The target was a bacterial YegP family protein.

Target sequence: MSAYFKLFKASNGQYFFTLHSSGNHETVLNASETYHTKQGAQNGIDSVKSNAPAASNYTKQTDASGQYRFRLQAQNNKAIGVSEAYTTAQNRDNGITWVMNNAPGATTVDHT

Starting antibody Fv, with heavy (HC) and light (LC) chains each numbered sequentially: VH: QVQLVQSGAEVKKPGSSVKVSCKASGYTLYEDVINWVRQAPGQGLEWMGRVFLLYGVIDYAEKFKKRVTITADKSTSTAYMELSSLRSEDTAVYYCARGKGLNNGFDYWGQGTLVTVSS VL: EIVLTQSPDFQSVTPKEKVTITCSANSAVENFYWYQQKPDQSPKLWVHGTSKRYSGVPSRFSGSGSGTDFTLTINSLEAEDAATYYCHHVEDFTSTFGGGTKVEIK

The predicted pose of the binder on its target:
């Protein structure tokens, strides 16, 4: 199983990234913010890769509609990624494990 | 469970505008992508555009780019689509639909809003 | 712009027979989906990630394909499967639907 990041330039001129499963190409994790420069977004990707292996870097959320999410945090407790919505807590937790295992080795596809 | 509730049916004159709302239950709108899709009577589905509020990114289909404005209000979990310079060809059901992320399929759909353009 | 061409536009099929719907893209796509729509209803996500049935979709439905050519198959048609089926792709900043295939019970 492999994963890849996509690196984008948004219509407002800023950059962001998303993390995808190679199996179905759907988004698993979104950058928590946009970046002013392409290098900033690349640094964000590197931060996801370096922070992903430690379970303590994840926070878990549940909303009023019963959807489950997680966020990956970097230094100073800044969120660097936010997950897709899950319908169960178990699937959200499986998503954390998947990111922990797959994000560090992921390649980047440049769509800028 | 996510539910998208749209504003009611409208009858409009040619040359006017219509603004359709789409309210999400809970606060998932901020991290989701809200798409707008229309369907003229007896016709297929036609993607109009979307908003990804997390990034402030709004994308329009080229056909609609000059007449459609898509917005969202995070505080009310509501997205809006405004179509201007209405013509009879714009008579359609307008749907909002959620994607869990940028490249995901549309897993929740609003009930649809019929917009009728007649003189 | 990616154009999705569905075939056939219409099928009338005897119950329990196999239904095959094709969708061809004018260039390769990765994010590919199928929807079922019944009269006076919103579309429903039916197959995601090309071949994964969405929750609650009967096992008689299967999706396959890659690149430019995709297929939705119903291996034994049931009365409740009479509907219009749409293919769909999602790109980074745009998406497109196919023209639809209406399936009726003969």
């Amino acid at each position: 199983m492999s994963a890849y990041f996509k690196l984008f330039k948004a219509s407002n001129g800023q950059y962001f990234f998303t993390l995808h499963s190679s199996g179905n190409h759907e988004t698993v994790l979104n950058a928590s913010e946009t970046y002013h420069t392409k290098q900033g977004a690349q640094n964000g990707i590197d931060s996801v890769k370096s922070n992903a292996p430690a379970a303590s870097n994840y926070t878990k959320q549940t909303d009023a509609s019963g959807q489950y999410r997680f966020r990956l945090q970097a230094q100073n407790n800044k969120a660097i990624g936010v997950s897709e919505a899950y319908t169960t807590a178990q699937n959200r937790d499986n998503g954390i494990t998947w990111v922990m295992n797959n994000a560090p080795g992921a390649t980047t596809v440049d769509h800028t | 469970q996510v539910q998208l509730v749209q504003s009611g049916a409208e009858v409009k004159k040619p040359g006017s505008s219509v603004k359709v709302s789409c309210k999400a239950s809970g606060y998932t709108l901020y991290e989701d992508v809200i798409n707008w899709v229309r369907q003229a009577p007896g016709q297929g589905l036609e993607w109009m555009g979307r908003v990804f509020l997390l990034y402030g990114v709004i994308d329009y289909a080229e056909k609609f780019k000059k007449r459609v404005t898509i917005t969202a209000d995070k505080s009310t979990s509501t997205a809006y689509m405004e179509l201007s310079s209405l013509r009879s060809e714009d008579t359609a059901v307008y749907y909002c639909a959620r994607g869990k992320g940028l490249n995901n399929g549309f897993d929740y759909w609003g009930q649809g809003t019929l917009v009728t353009v007649s003189s | 712009e990616i154009v999705l061409t569905q075939s056939p536009d219409f099928q009338s099929v005897t119950p329990k027979e196999k239904v095959t719907i094709t969708c061809s893209a004018n260039s390769a796509v990765e994010n590919f989906y199928w929807y079922q729509q019944k009269p006076d209803q919103s579309p429903k996500l039916w197959v995601h990630g090309t071949s994964k049935r969405y929750s609650g979709v009967p096992s008689r439905f299967s999706g396959s394909g890659s690149g430019t050519d995709f297929t939705l198959t119903i291996n034994s048609l049931e009365a409740e499967d009479a509907a219009t089926y749409y293919c769909h792709h999602v790109e980074d900043f745009t998406s497109t639907f196919g023209g639809g295939t209406k399936v009726e019970i003969k």

All structures and effects described here came from a structural model and are unverified predictions, not measurements.

The first variant combined HC G26L and HC N104H. HC Gly26 had only grazed the target's Ser65, while HC Asn104 lay against target Glu26 and hydrogen-bonded to the backbone of Thr27. The pair was predicted to help binding and became the reference, the best design so far. HC Leu26 now rested on Ser65, and HC His104 kept the old contacts while adding packing and a hydrogen bond with target Glu84. Both larger side chains probably filled unused space, though their contributions could not be separated.

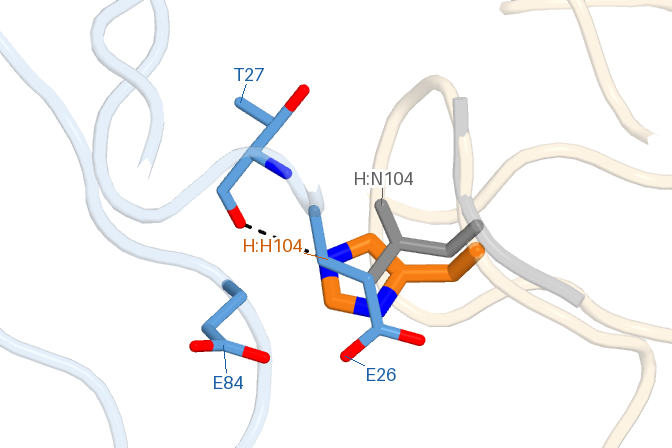
HC N104H beside target Glu26, Thr27 and Glu84, with the old side chain in gray, the new one in orange and target residues in blue. Each close-up shows one of several predicted models, with close polar atoms joined by dashes; the description keeps to bonds found in a majority of the models.

HC K100I replaced a lysine that formed a salt bridge with target Glu84 and met Ala85 through packing and a backbone hydrogen bond. Put simply, the modelled binder stuck far less tightly. The model could not place it with confidence, so its new contacts were unknown. Isoleucine has no charge to offer Glu84, and losing that pairing was a likely cause.

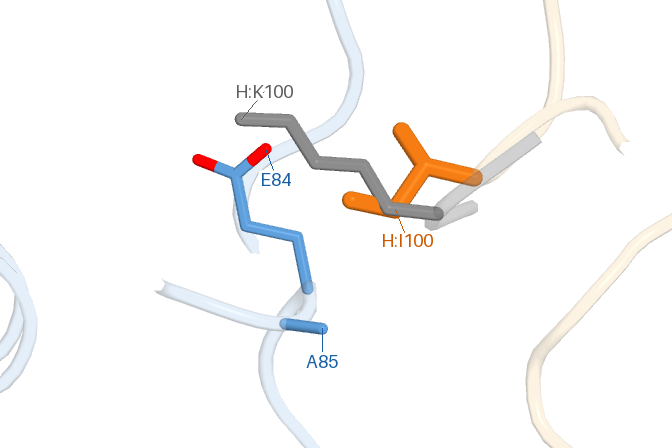
HC K100I with target Glu84 and Ala85.

HC F52S exchanged a phenylalanine that only brushed target Asn30. The model's verdict was severely impaired binding. Serine made no lasting contact, and packing was also lost between HC Tyr55 and target Glu33, LC Asn31 and target His25, and LC Tyr33 and target Glu26. Such scattered losses suggested that the ring supported the surrounding loops.

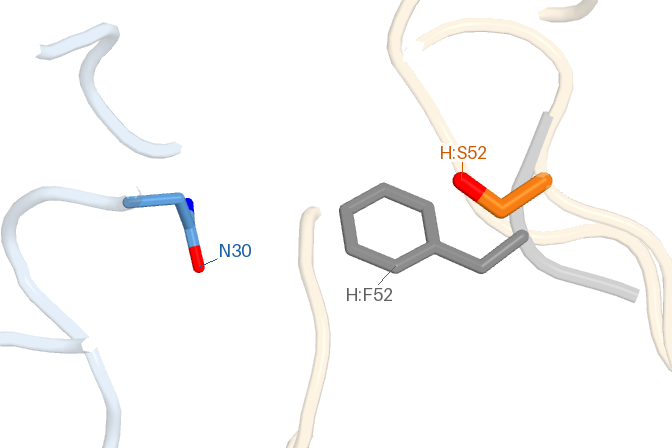
HC F52S with target Asn30.

HC Y55L altered a tyrosine that lay against target Phe16, Ala31, Glu33 and Thr34 and hydrogen-bonded to the Ala31 backbone. Once the binder took on this mutation, its predicted engagement was enhanced, and the variant became the reference. Leucine gave up Ala31 but kept the other packing. Meanwhile HC Leu54 reached target Val82, HC Glu31 gained a backbone hydrogen bond with target Arg69, and LC Asn31 bonded to the backbone of target Asn24. A smaller hydrophobic side chain may have let the neighbouring loops settle closer.

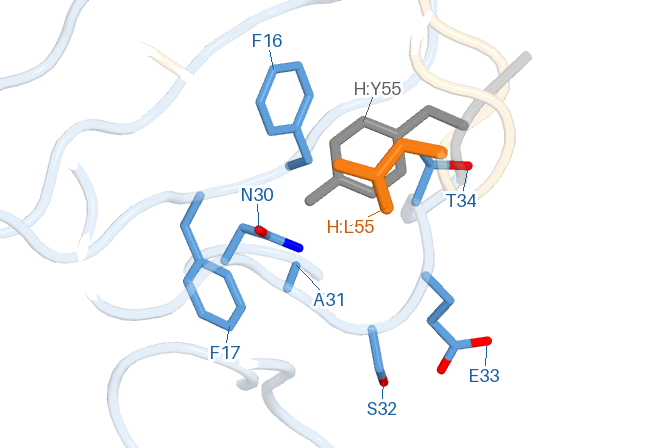
HC Y55L with target Phe16, Ala31, Glu33 and Thr34.

Next came HC F52Q and LC E30S. In the reference, HC Phe52 rested on target Asn30 and LC Glu30 on target His25. With these mutations, computed binding weakened sharply. LC Ser30 still met His25, but HC Gln52 found no stable partner, and LC Asn31 lost its bond to Asn24. Given the earlier serine result, removing the ring was the likelier cause, although the LC mutation may have contributed.

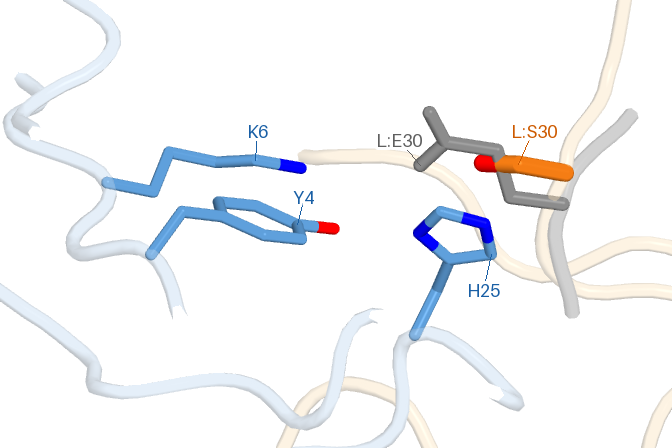
LC E30S with target Tyr4, Lys6 and His25.

HC L102S was paired with LC G49Y. HC Leu102 had leaned on target Phe16 and made a backbone hydrogen bond to Thr27, while LC Gly49 had scarcely reached target Asn24 and Glu26. Edited this way, the binder was expected to bind much less strongly. LC Tyr49 pressed against Asn24 and Glu26, but HC Ser102 made only glancing contacts, and LC Asn31 lost its hold on Asn24 and His25. Lost hydrophobic cover on Phe16, crowding by the tyrosine, or both could have been responsible.

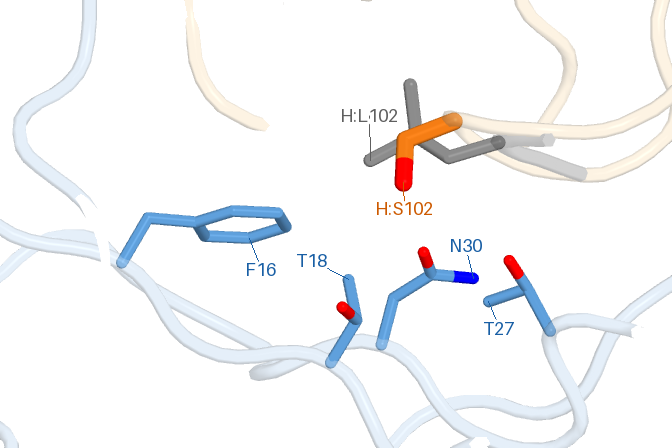
HC L102S with target Phe16, Thr18, Thr27 and Asn30.

Consider next HC L26Q with HC L55Y. HC Leu26 had both packing and a backbone hydrogen bond with target Ser65, and HC Leu55 sat on target Phe16, Glu33 and Thr34. The pair hurt predicted binding. Glutamine kept only the backbone bond. Tyrosine recovered its bond to Ala31 but lost Glu33, and the Arg69 and Val82 contacts that had arrived with leucine disappeared. This fitted a preference for leucine at HC 55, while leaving the cost of glutamine uncertain.

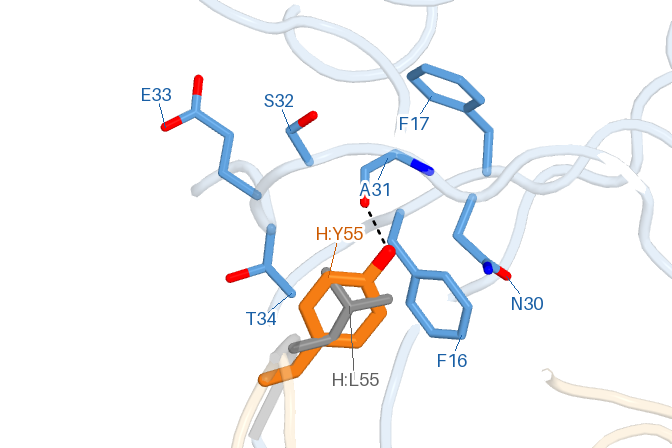
HC L55Y with target Phe16, Ala31, Glu33 and Thr34.

LC N31Y replaced an asparagine that lay against target His25 and hydrogen-bonded to the backbones of Asn24 and His25. In short, the binder was predicted to hold on far less tightly. Tyrosine kept His25 and traded the Asn24 bond for one to target Lys6, but HC Asn103 came away from target His20, and HC His104 from Glu84. The bulky ring probably disturbed the seating of the adjacent CDR-H3 loop.

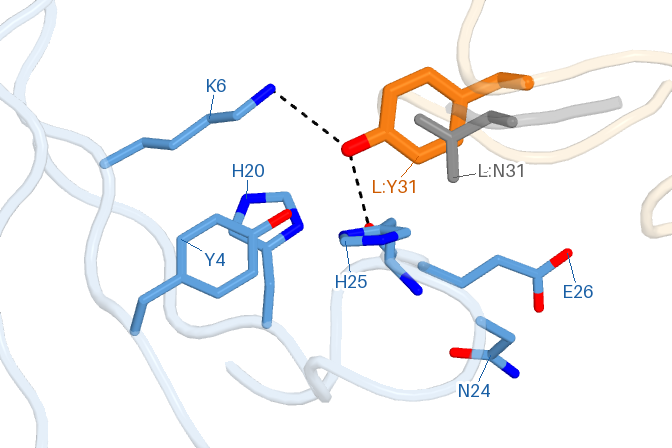
LC N31Y with target Lys6, His20, Asn24 and His25.

HC D32H changed an aspartate in CDR-H1 that formed a salt bridge with target Arg69. The model returned greatly impaired binding. Histidine only skimmed target Asp63 and Arg69, and HC Leu55 picked up a contact with target Asn30. A mostly neutral ring presumably could not replace the negative charge, especially with the positive HC Arg98 also near Arg69 in the starting design.

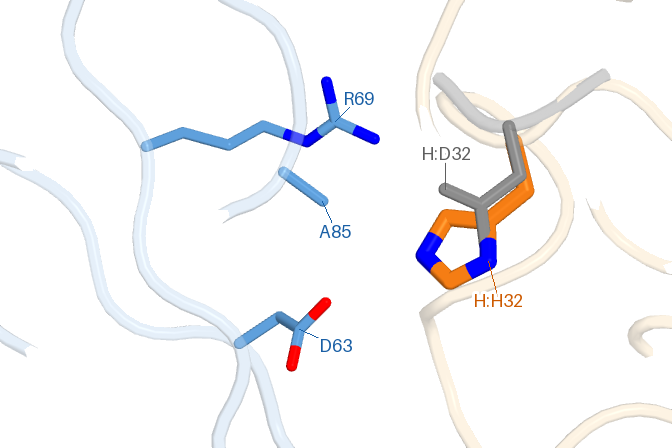
HC D32H with target Asp63, Arg69 and Ala85.

HC L102R and LC N31P altered the leucine on target Phe16 and Thr27 and the asparagine bonded to target Asn24 and His25. When the binder took on both, its expected engagement was impaired. Arginine still lay on Phe16, but the backbone bond to Thr27 was gone. Proline rested on His25 and Glu26 without hydrogen bonds, although LC Glu30 gained one to His25. Either a charge beside Phe16 or a stiffened LC loop might have explained the decline.

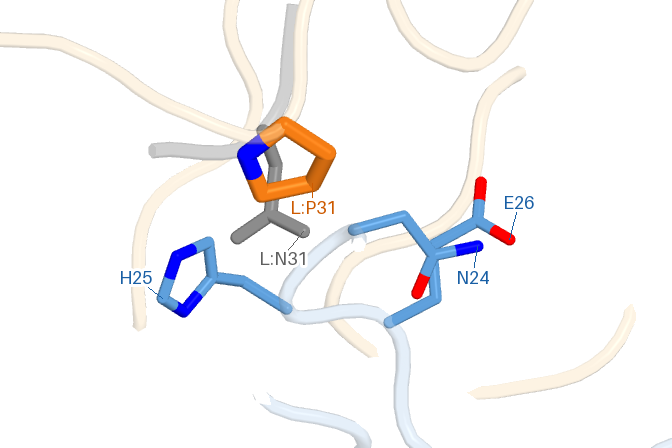
LC N31P with target Asn24, His25 and Glu26.

HC Y27H came with LC N31S. HC Tyr27 had packed against target Asp63 and Ser65, and LC Asn31 had held the same bonds to Asn24 and His25. With this pair, modelled binding improved, and the variant became the reference. Histidine kept the tyrosine's contacts, whereas serine only grazed Asn24, His25 and Glu26. The contacts did not explain the gain, and neither mutation was tested alone. The asparagine's hydrogen bonds were evidently dispensable in this setting.

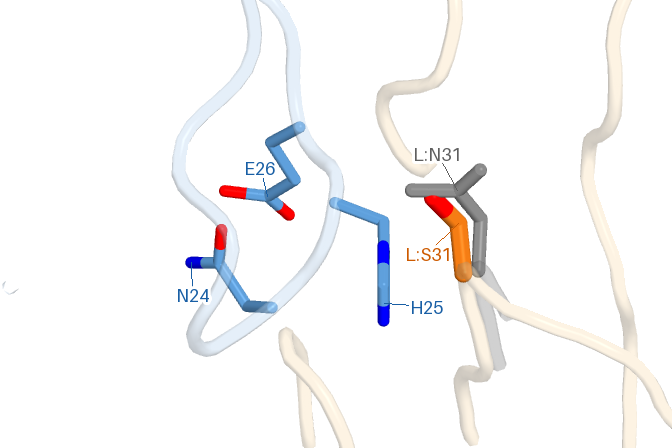
LC N31S with target Asn24, His25 and Glu26.

HC L55Y returned alongside HC L102E, replacing two leucines that shared target Phe16. HC Leu55 also touched Glu33 and Thr34, and HC Leu102 bonded to Thr27. So edited, the binder was predicted to bind less strongly. Tyrosine added hydrogen bonds to target Asn12 and Ala31, while glutamate kept Thr27 but left Phe16 for Thr18. HC Glu31 lost its salt bridge and backbone bond with Arg69, and HC Phe52 left Asn30. The new polar contacts apparently did not repay these losses.

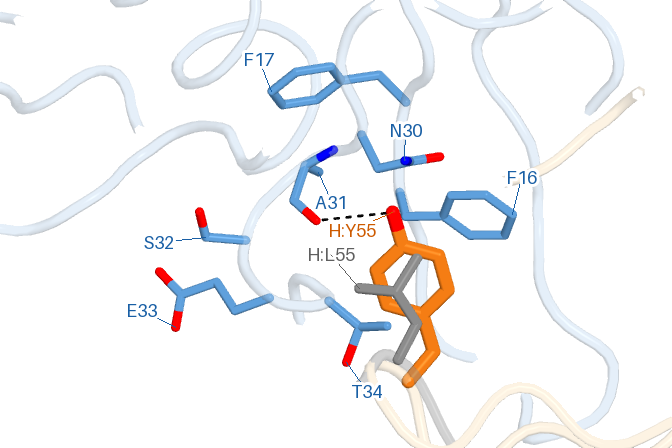
HC L55Y with target Phe16, Ala31, Glu33 and Thr34.

Take now HC L55I with LC H48N. The leucine sat on target Phe16, Glu33 and Thr34, and LC His48, a framework residue, was in faint contact with target Glu26. These mutations hurt computed binding. Isoleucine kept the same partners, and asparagine only brushed Asn24 and Glu26. HC Val57 lost Phe16, but new contacts appeared, including a hydrogen bond from HC Asp59 to target Ser11. Isoleucine's different branching may have mattered, though the contacts gave no clear explanation.

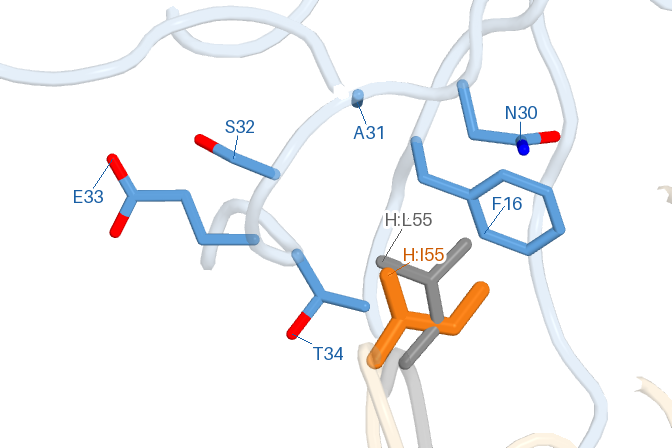
HC L55I with target Phe16, Glu33 and Thr34.

HC L55D and HC N103A changed that same leucine and an asparagine resting on target His20. Simply put, the modelled grip was far looser. No reliable binding arrangement emerged. Aspartate would have put a negative charge beside hydrophobic Phe16 and acidic Glu33, and alanine would have offered His20 less surface, so either could have contributed.

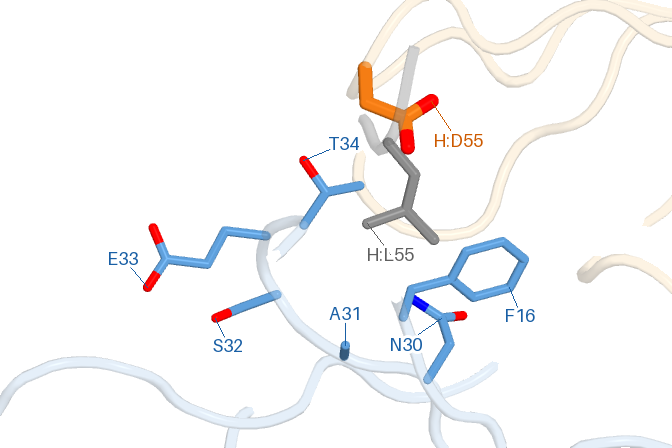
HC L55D, laid onto the reference's pose, with target Phe16, Glu33 and Thr34.

HC G101S added a side chain to a CDR-H3 glycine that scarcely met target Thr27. The model indicated essentially unaltered binding, and the reference was retained. Serine lay against Thr27 and Glu84 and hydrogen-bonded to target Asn30. These gains may have been offset by the cost of stripping water from a hydroxyl or restricting the loop.

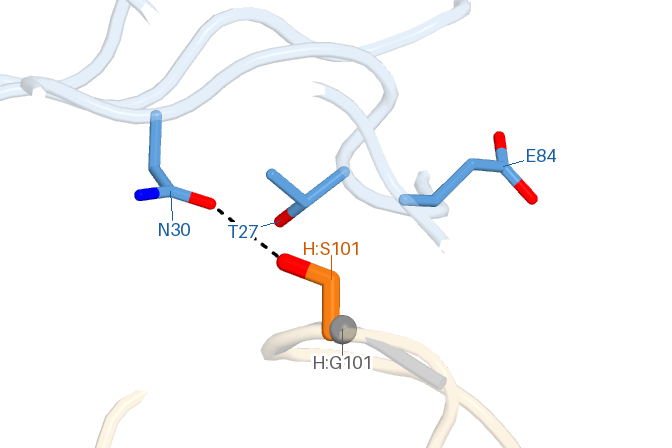
HC G101S with target Thr27, Asn30 and Glu84.

The best design overall carried HC G26L, Y27H, Y55L and N104H together with LC N31S. It had a confidently modelled interface and was predicted to bind far better than the starting antibody.

Final sequences: VH: QVQLVQSGAEVKKPGSSVKVSCKASLHTLYEDVINWVRQAPGQGLEWMGRVFLLLGVIDYAEKFKKRVTITADKSTSTAYMELSSLRSEDTAVYYCARGKGLNHGFDYWGQGTLVTVSS VL: EIVLTQSPDFQSVTPKEKVTITCSANSAVESFYWYQQKPDQSPKLWVHGTSKRYSGVPSRFSGSGSGTDFTLTINSLEAEDAATYYCHHVEDFTSTFGGGTKVEIK

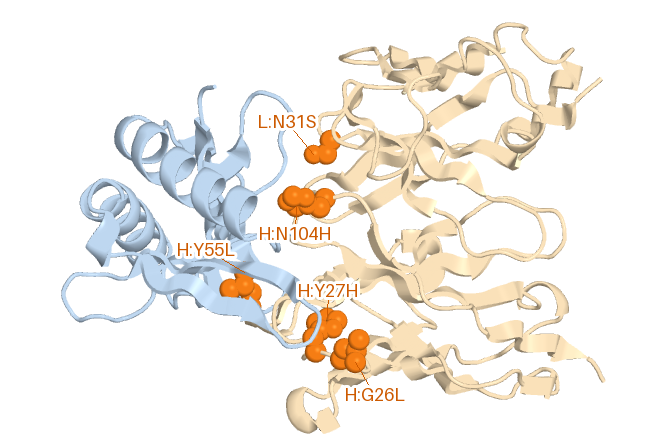
The final complex, with the target in pale blue, the binder in pale orange and side chains that differ from the start as orange spheres.

For this target, the predictions favored complementary charges, namely lysine at HC 100 for target Glu84 and aspartate at HC 32 for target Arg69. HC Glu31 also paired with target Arg69 and Arg71, and LC Glu30 and Asp92 with target Lys6, although none of these was mutated alone. Around target Phe16, the predictions favored leucine at HC 55 and, less certainly, at HC 102, with phenylalanine at HC 52 as a probable support. Leucine at HC 26 and histidine at HC 27 near target Ser65, histidine at HC 104 between target Glu26 and Glu84, and a small serine at LC 31 were favored only as members of pairs. HC 101 accepted glycine or serine.

The predictions argued against removing the charge at HC 32 or HC 100, losing the ring at HC 52, or placing a bulky aromatic at LC 31. Variants with polar or charged replacements for the leucines on Phe16 also fared worse, always alongside a second mutation. Extra hydrogen bonds alone were a poor guide to predicted binding.